Engineer: The target is an HTH araC/xylS-type domain-containing protein: MLADLCAALITHLIRSNEPDIASQESVKKDSELVGRIHEYVAQHYREGRLSALADELGYDTSYLSAYIKRETAHTFKQLVNEERMRHAIRMLRNSQEPIYKIAQNVGISNLTQFYRRFHEYAGMTPQEYRTSPLR

The starting antibody Fv is: VH: EVQLQESGPSLVKPSQTLSLTCSVTGDSVTRGVWSWIRKFPGNKLEYMGYIDQDGNTRYHPSLKSRISITRDTSKNQYYLQLNSVTTEDTATYYCARFNVNYWGQGTSVTVSS VL: DIVLTQSPATLSVTPGDSVSLSCRASQSVEDFVHWYQQKSHESPRLLIKYADESMSGIPSRFSGSGSGTDFTLSINSVETEDFGMYFCQQVYKSPYTFGGGTKLEIK

A model of the two together, with the target as the first chain:
């Protein structure tokens, strides 16, 4: 009787002190998943779609949408837009390409929408950005 | 949830420097355009300037000689420094994210002898 | 500096009325006008950006229109929580200036 109780208690203590392997694997998987999302955005900012990313990763689109918002504080569309704007800034600084071609190159066909999104991102119009002194 | 909160003195003497801090949680100050705006007595609003995601700044021309906006990315804060204040700088000061609906609650600053 | 003139300065209405607030720019600002609401002791609240884009969570009774120099904020069927100050801001050319505001008050 006493030996059986000691064995049960020792077994319980060992199991309760084991690291939570499922939790560690879940944290590692989440870290890797965030990295894959950012990689997809960096490679596919021109044409990428959330549904295509979800298919590639094997997730439901609604689940992945909520996951991205929770983990990055941004929607997939916001991440794509930020990448497009970073590329637009480089083209404005490093070339004389017409603004409408820059918009097309970063995947934005509507020029009015490009001007508004750029203005949101940079605080000024693309034309003003190109003519402003560099810092 | 993104939150902004201003902190700093409520009373500053003329000729001194006004220093305010905006503490940001829920987003990074390295993303987007972060502004300072003030409201004078009589409901007049003034856009003072901003710091963008790359650390570049832009200031209201009338303030250019005495304003500085800086950030500390490790603390996720950005700052307003306004030198050589006068009683005309008495206002409520707000930090805000440009073009989105993220505002601090505002901090009242009085410049008086 | 680009001057924004808001009219009227004060607008007294009964709940349920529909109203329009005017903002006129001293030169063309294309569609780079934002509309804000500010209630007593609160921070400004962005309602409409770029003349006509409603912010998320803003009641559908608020809408914006205009381009160039003439801009309008419309409120269909005003509710008691809508009273307060309304400001327009041009974000076309620095310095980004605000209008003087319209006070919306319940009659």
């Amino acid at each position: 009787m006493l030996a059986d109780l000691c064995a049960a208690l020792i077994t319980h203590l060992i199991r309760s002190n084991e690291p939570d392997i499922a939790s560690q694997e879940s944290v590692k998987k989440d870290s890797e998943l965030v990295g894959r999302i950012h990689e997809y955005v960096a490679q596919h900012y021109r044409e990428g779609r959330l549904s295509a990313l979800a298919d590639e990763l094997g997730y439901d689109t609604s689940y992945l949408s909520a996951y991205i918002k929770r983990e990055t504080a941004h929607t997939f569309k916001q991440l794509v837009n930020e990448e497009r704007m970073r590329h637009a800034i480089r083209m404005l600084r490093n070339s004389q390409e017409p603004i409408y071609k820059i918009a097309q190159n970063v995947g934005i066909s509507n020029l009015t929408q490009f001007y508004r999104r750029f203005h949101e991102y940079a605080g000024m119009t693309p034309q003003e950005y190109r003519t402003s002194p560099l810092r | 949830e993104v939150q902004l909160q201003e902190s700093g003195p409520s009373l500053v003497k003329p000729s001194q420097t006004l220093s305010l801090t905006c503490s940001v949680t829920g987003d990074s100050v390295t993303r987007g355009v972060w502004s300072w705006i003030r409201k004078f007595p009589g409901n007049k609003l003034e856009y003072m300037g901003y710091i963008d995601q790359d650390g570049n700044t832009r200031y209201h021309p009338s303030l250019k000689s005495r304003i500085s906006i800086t950030r500390d990315t490790s603390k996720n804060q950005y700052y307003l420094q306004l030198n050589s204040v006068t009683t005309e700088d008495t206002a409520t000061y707000y930090c805000a994210r440009f073009n989105v609906n993220y505002w601090g609650q505002g901090t009242s600053v009085t410049v008086s002898s | 500096d680009i001057v924004l003139t808001q009219s009227p300065a004060t607008l007294s209405v009964t709940p349920g009325d529909s109203v329009s607030l005017s903002c006129r720019a001293s030169q063309s600002v294309e569609d780079f006008v934002h509309w804000y609401q500010q209630k007593s002791h609160e921070s400004p609240r962005l309602l409409i950006k770029y003349a006509d884009e409603s912010m998320s969570g803003i009641p559908s009774r608020f809408s914006g229109s205009g381009s160039g120099t003439d801009f309008t904020l419309s409120i269909n069927s005003v509710e008691t929580e809508d009273f307060g100050m309304y400001f327009c801001q041009q974000v076309y050319k620095s310095p980004y200036t605000f209008g003087g505001g319209t006070k919306l008050e319940i009659k």

Analyst: All structures and outcomes here are computed predictions, and no binding is measured.

Engineer: Numbering each chain sequentially, with binder residues marked HC or LC, does a mutant with asparagine in place of HC Gln53, valine in place of LC Tyr50 and phenylalanine in place of LC Asp52 have impaired binding?

Analyst: Yes, predicted binding is severely impaired. No reliable pose emerges, so the cause is uncertain. Originally, LC Tyr50 hydrogen-bonds to target Arg116, His119 and Glu120, LC Asp52 pairs with Arg116, and HC Gln53 rests against Tyr121.

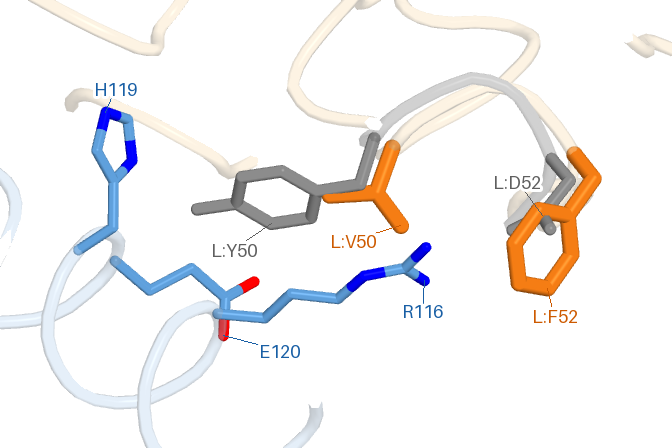
LC Val50 and LC Phe52 overlaid on the earlier pose, with old side chains gray, new ones orange and target Arg116, His119 and Glu120 blue. Only one of the repeated predictions is pictured each time, with dashes for its possible hydrogen bonds; the text goes by what most predictions agree on, which may be fewer bonds.

Engineer: How do leucines in place of LC Phe32 and LC Val91, with serine in place of LC Asp52, affect the bound state?

Analyst: It is predicted to be destabilised. Both leucines still reach target His119, but LC Leu32 misses Thr125. LC Ser52 gives up the Arg116 salt bridge, and LC Tyr50 loses its hydrogen bonds to that arginine.

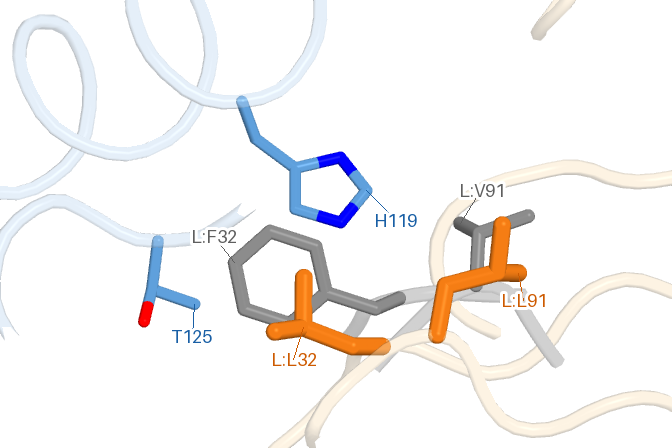
LC Leu32 and LC Leu91 with target His119 and Thr125.

Engineer: Is binding better or worse with glutamine in place of HC Asn56 and leucine in place of HC Phe98?

Analyst: Better, by prediction, making this the running best. HC Gln56 preserves the contact with target Arg135, while HC Leu98 keeps Gly123 and leaves His119. HC Asn99 gains a hydrogen bond to the His119 backbone, and HC Asp54 a salt bridge to Arg93. These may outweigh contacts lost by HC Tyr50 and HC Arg58.

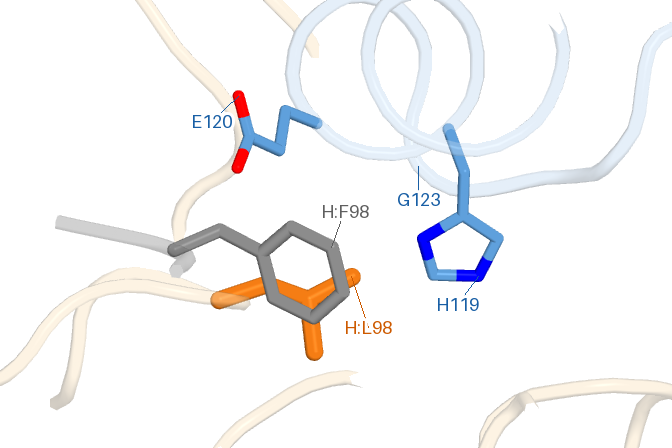
HC Leu98 with target His119, Glu120 and Gly123.

Engineer: Is it favourable to put phenylalanine in place of HC Gln53, glutamate in place of LC Asp52 and threonine in place of LC Val91?

Analyst: No, it is modelled as highly unfavourable, with no dependable structure to explain why. Beforehand, HC Gln53 bonds to the target's Tyr121 backbone, LC Asp52 pairs with Arg116, and LC Val91 lies against His119.

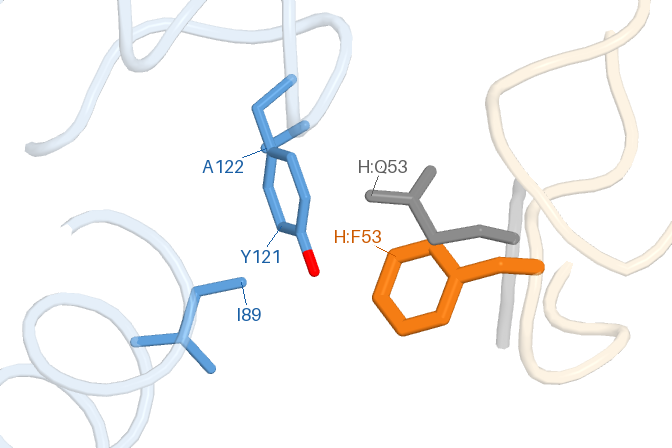
HC Phe53 overlaid on the earlier pose, with target Ile89, Tyr121 and Ala122.

Engineer: Do isoleucine in place of HC Tyr50 and leucine in place of LC Phe32 impair binding?

Analyst: Yes, predicted binding weakens. HC Tyr50 only grazes the target, and isoleucine makes no lasting contact. LC Phe32 spans Tyr115, His119 and Thr125, whereas leucine reaches just His119, suggesting that a broad ring fits better.

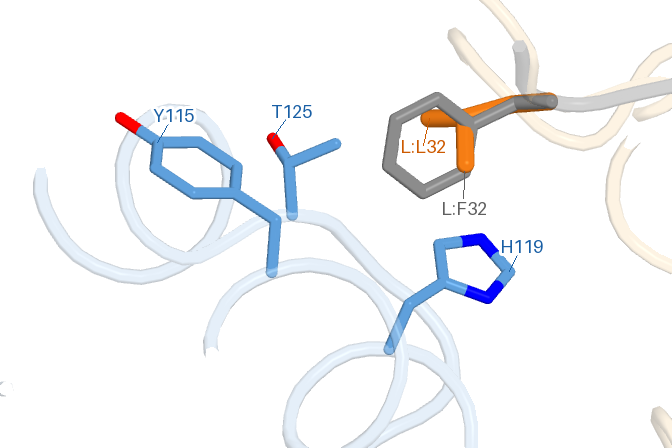
LC Leu32 with target Tyr115, His119 and Thr125.

Engineer: What happens to the bound state with phenylalanine in place of HC Gln53 and glycine in place of LC Asp31?

Analyst: It is stabilised in the prediction, and both mutations join the running best. HC Phe53 trades a hydrogen bond for packing against target Ile89, Tyr121 and Ala122, while LC Gly31 drops a salt bridge to Arg116. Covering that hydrophobic patch plausibly helps, so the earlier mutant with this phenylalanine may have suffered from its LC mutations.

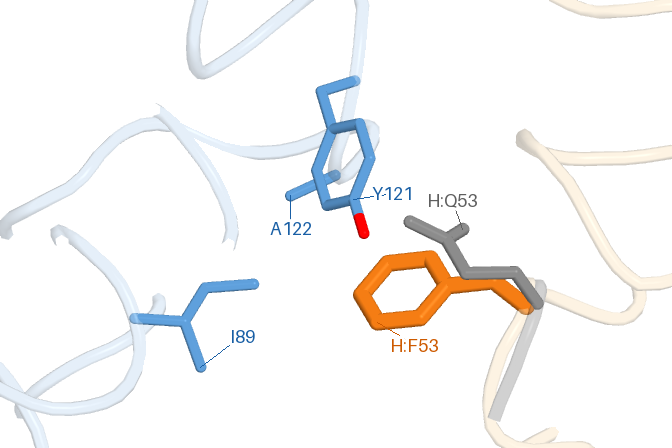
HC Phe53 with target Ile89, Tyr121 and Ala122.

Engineer: Would it bind better or worse with glutamines in place of HC Asp27 and LC Tyr50, and lysine in place of HC Val33?

Analyst: Far worse, the prediction says, and the pose is unresolved. HC Asp27 merely brushes target His74. Likelier causes are losing the LC Tyr50 ring against Arg116 and His119, or putting a charge where HC Val33 meets Ala122.

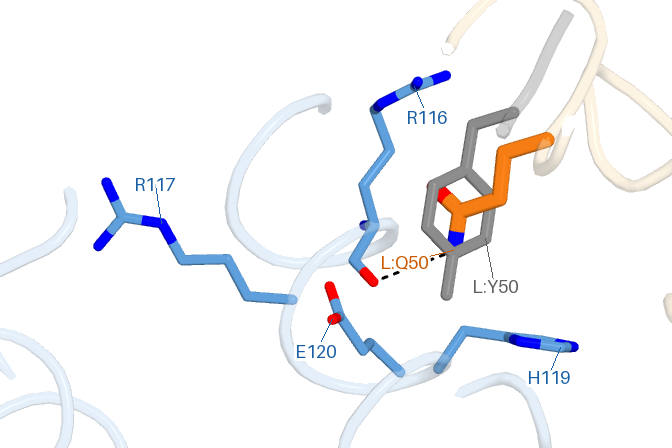
LC Gln50 overlaid on the earlier pose, with target Arg116, Arg117, His119 and Glu120.

Engineer: Are tyrosine in place of LC Phe32 and phenylalanine in place of LC Tyr96 favourable?

Analyst: No, they are computed to be unfavourable. LC Tyr32 keeps target His119 and Thr125 but loses Tyr115. LC Phe96 has no hydroxyl to bond with the Gly123 backbone, and HC Arg58 loses its salt bridge to Glu128.

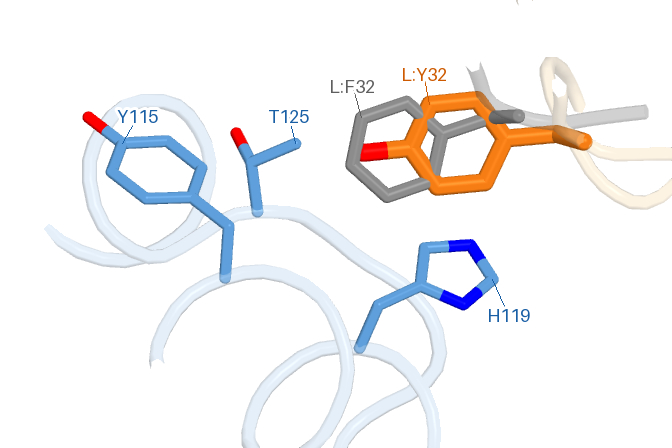
LC Tyr32 with target Tyr115, His119 and Thr125.

Engineer: Is binding impaired by proline in place of HC Arg31, arginine in place of HC Val33 and isoleucine in place of LC Val91?

Analyst: Yes, expected binding falls sharply. HC Pro31 touches target Tyr121 but forfeits a hydrogen bond to His74 and a salt bridge to Glu82. HC Arg33 meets Gly123 and Met124 instead of Ala122, and HC Phe53 swaps Tyr121 for Tyr129. LC Ile91 keeps the His119 contacts, so suspicion falls on the HC mutations.

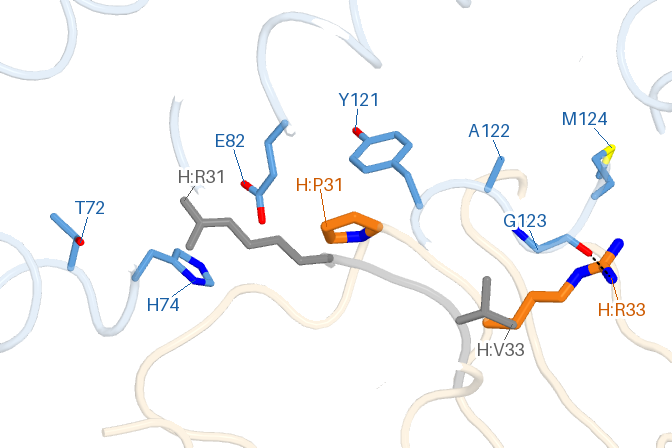
HC Arg33 and HC Pro31 with target His74, Glu82, Tyr121, Ala122, Gly123 and Met124.

Engineer: How would you characterise the bound state with aspartate in place of HC Gly26 and methionine in place of HC Phe53?

Analyst: Its predicted stability is about the same, so the running best stands. HC Asp26 skims target Ala73, as glycine does. HC Met53 holds Tyr121 without Ile89 or Ala122, suggesting that another hydrophobic side chain can serve here.

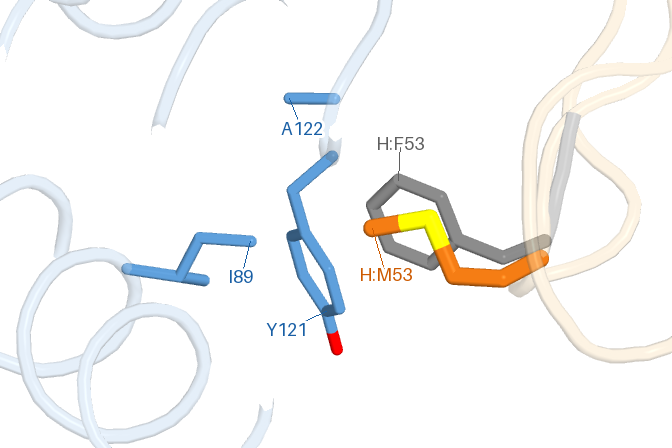
HC Met53 with target Ile89, Tyr121 and Ala122.

Engineer: Does it bind better or worse with aspartate in place of HC Gln56 and arginine in place of LC Glu53?

Analyst: Much worse, as modelled. HC Asp56 gains a salt bridge to target Arg135, but HC Asp52 loses its own. LC Arg53 pairs with Glu120 instead of Arg116 and Arg117, and those arginines probably prefer an acidic neighbour.

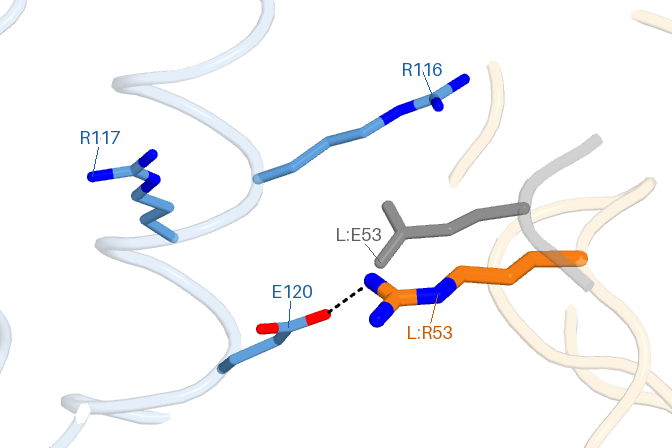
LC Arg53 with target Arg116, Arg117 and Glu120.

Engineer: Do glycine in place of HC Asp27, glutamate in place of HC Asp54 and arginine in place of LC Tyr50 favour binding?

Analyst: No, the prediction is strongly unfavourable. HC Gly27 makes no stable contact, and HC Glu54 exchanges target Arg93 for Tyr129 and Arg135. LC Arg50 pairs with Glu120, but sacrifices the tyrosine's packing and hydrogen bonds and brings positive charge near Arg116, plausibly the main cost.

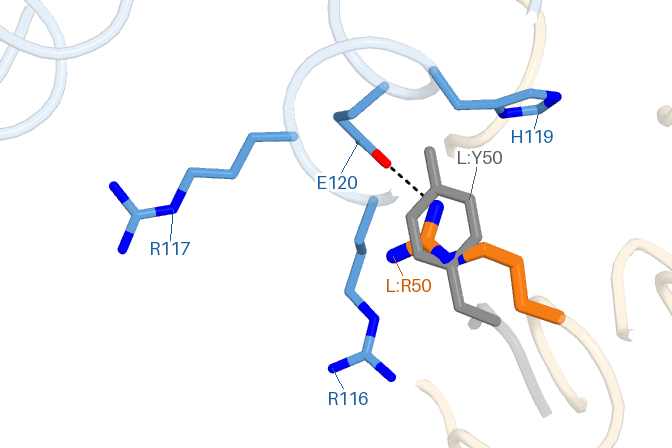
LC Arg50 with target Arg116, Arg117, His119 and Glu120.

Engineer: Do glycine in place of HC Asp54, tyrosine in place of LC Phe32 and phenylalanine in place of LC Tyr96 impair binding?

Analyst: No, predicted binding improves, and this becomes the running best. The same LC pair does worse alone, so HC Gly54 makes the difference in this combination. Salt bridges to target Arg93 and Glu128 disappear, as does the bond to Gly123, and LC Tyr32 keeps only His119. Meanwhile, the HC Gly26 backbone bonds to His74 and HC Arg31 meets Tyr121. Glycine may let the loop settle differently, but the contacts do not clearly explain the gain.

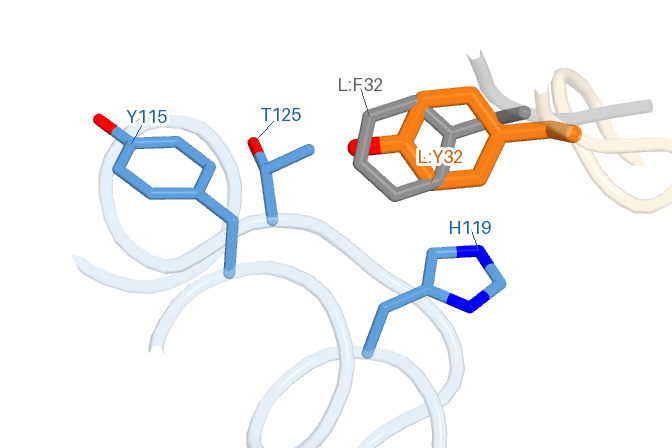
LC Tyr32 with target Tyr115, His119 and Thr125.

Engineer: What do leucine in place of HC Gly32 and arginine in place of LC Tyr32 do to the bound state?

Analyst: The modelled complex is greatly destabilised and adopts another pose. LC Arg32 abandons target His119 for His38 and Glu82. HC Leu32 brushes Gln78, whereas the glycine lies near Tyr121.

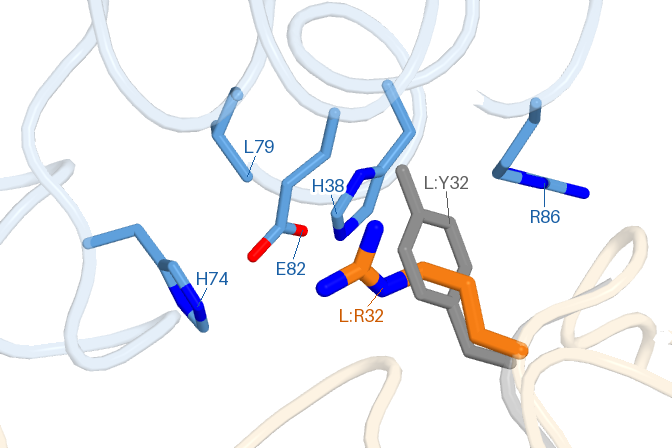
LC Arg32 with target His38, His74, Leu79, Glu82 and Arg86, the old binder overlaid on the new pose.

Engineer: Is binding better or worse with histidine in place of HC Asn99 and arginine in place of LC Tyr32?

Analyst: It is predicted to be far worse, again in a changed pose. HC His99 rests on target His74, without the asparagine's hydrogen bonds to His119. LC Arg32 again finds His38 and Glu82, so this shared mutation may drive the shift, though it never appears alone.

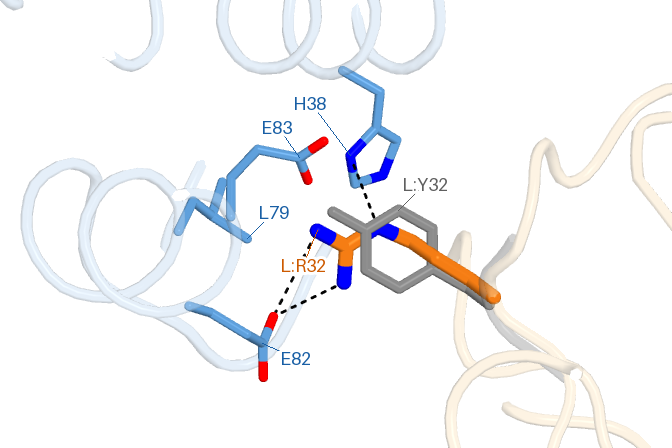
LC Arg32 with target His38, Leu79, Glu82 and Glu83, the old binder overlaid on the new pose.

Engineer: Which design is best overall?

Analyst: The one carrying HC Phe53, Gly54, Gln56 and Leu98 with LC Gly31, Tyr32 and Phe96, which is predicted to bind far better than the start: VH: EVQLQESGPSLVKPSQTLSLTCSVTGDSVTRGVWSWIRKFPGNKLEYMGYIDFGGQTRYHPSLKSRISITRDTSKNQYYLQLNSVTTEDTATYYCARLNVNYWGQGTSVTVSS VL: DIVLTQSPATLSVTPGDSVSLSCRASQSVEGYVHWYQQKSHESPRLLIKYADESMSGIPSRFSGSGSGTDFTLSINSVETEDFGMYFCQQVYKSPFTFGGGTKLEIK

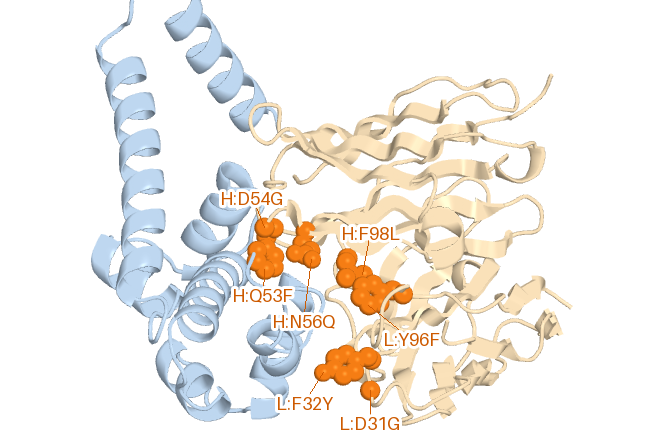
The whole final complex, with the target pale blue, the binder pale orange and mutated side chains as orange spheres.

Engineer: What does this target want from a binder?

Analyst: The predictions favour a firm hold on the target helix bearing Arg116, His119 and Glu120. That means tyrosine at LC 50 for packing and hydrogen bonds, an aromatic ring at LC 32, and hydrogen bonds to His119 from HC Asn99 and the LC Val91 backbone. Acids at LC 52 and 53 complement the helix's arginines, and LC Lys49 pairs with Glu120.

They also favour a hydrophobic side chain at HC 53 against target Tyr121, compact HC Val33 against Ala122, and glycine at HC 54 alongside the final LC rings. HC Asp52 and HC Arg97 add salt bridges to Arg135 and Glu82.

They discourage replacing LC Tyr50, leucine or arginine at LC 32, and positive charge at HC 33 or LC 53, though each warning is inferred from mutants with several mutations.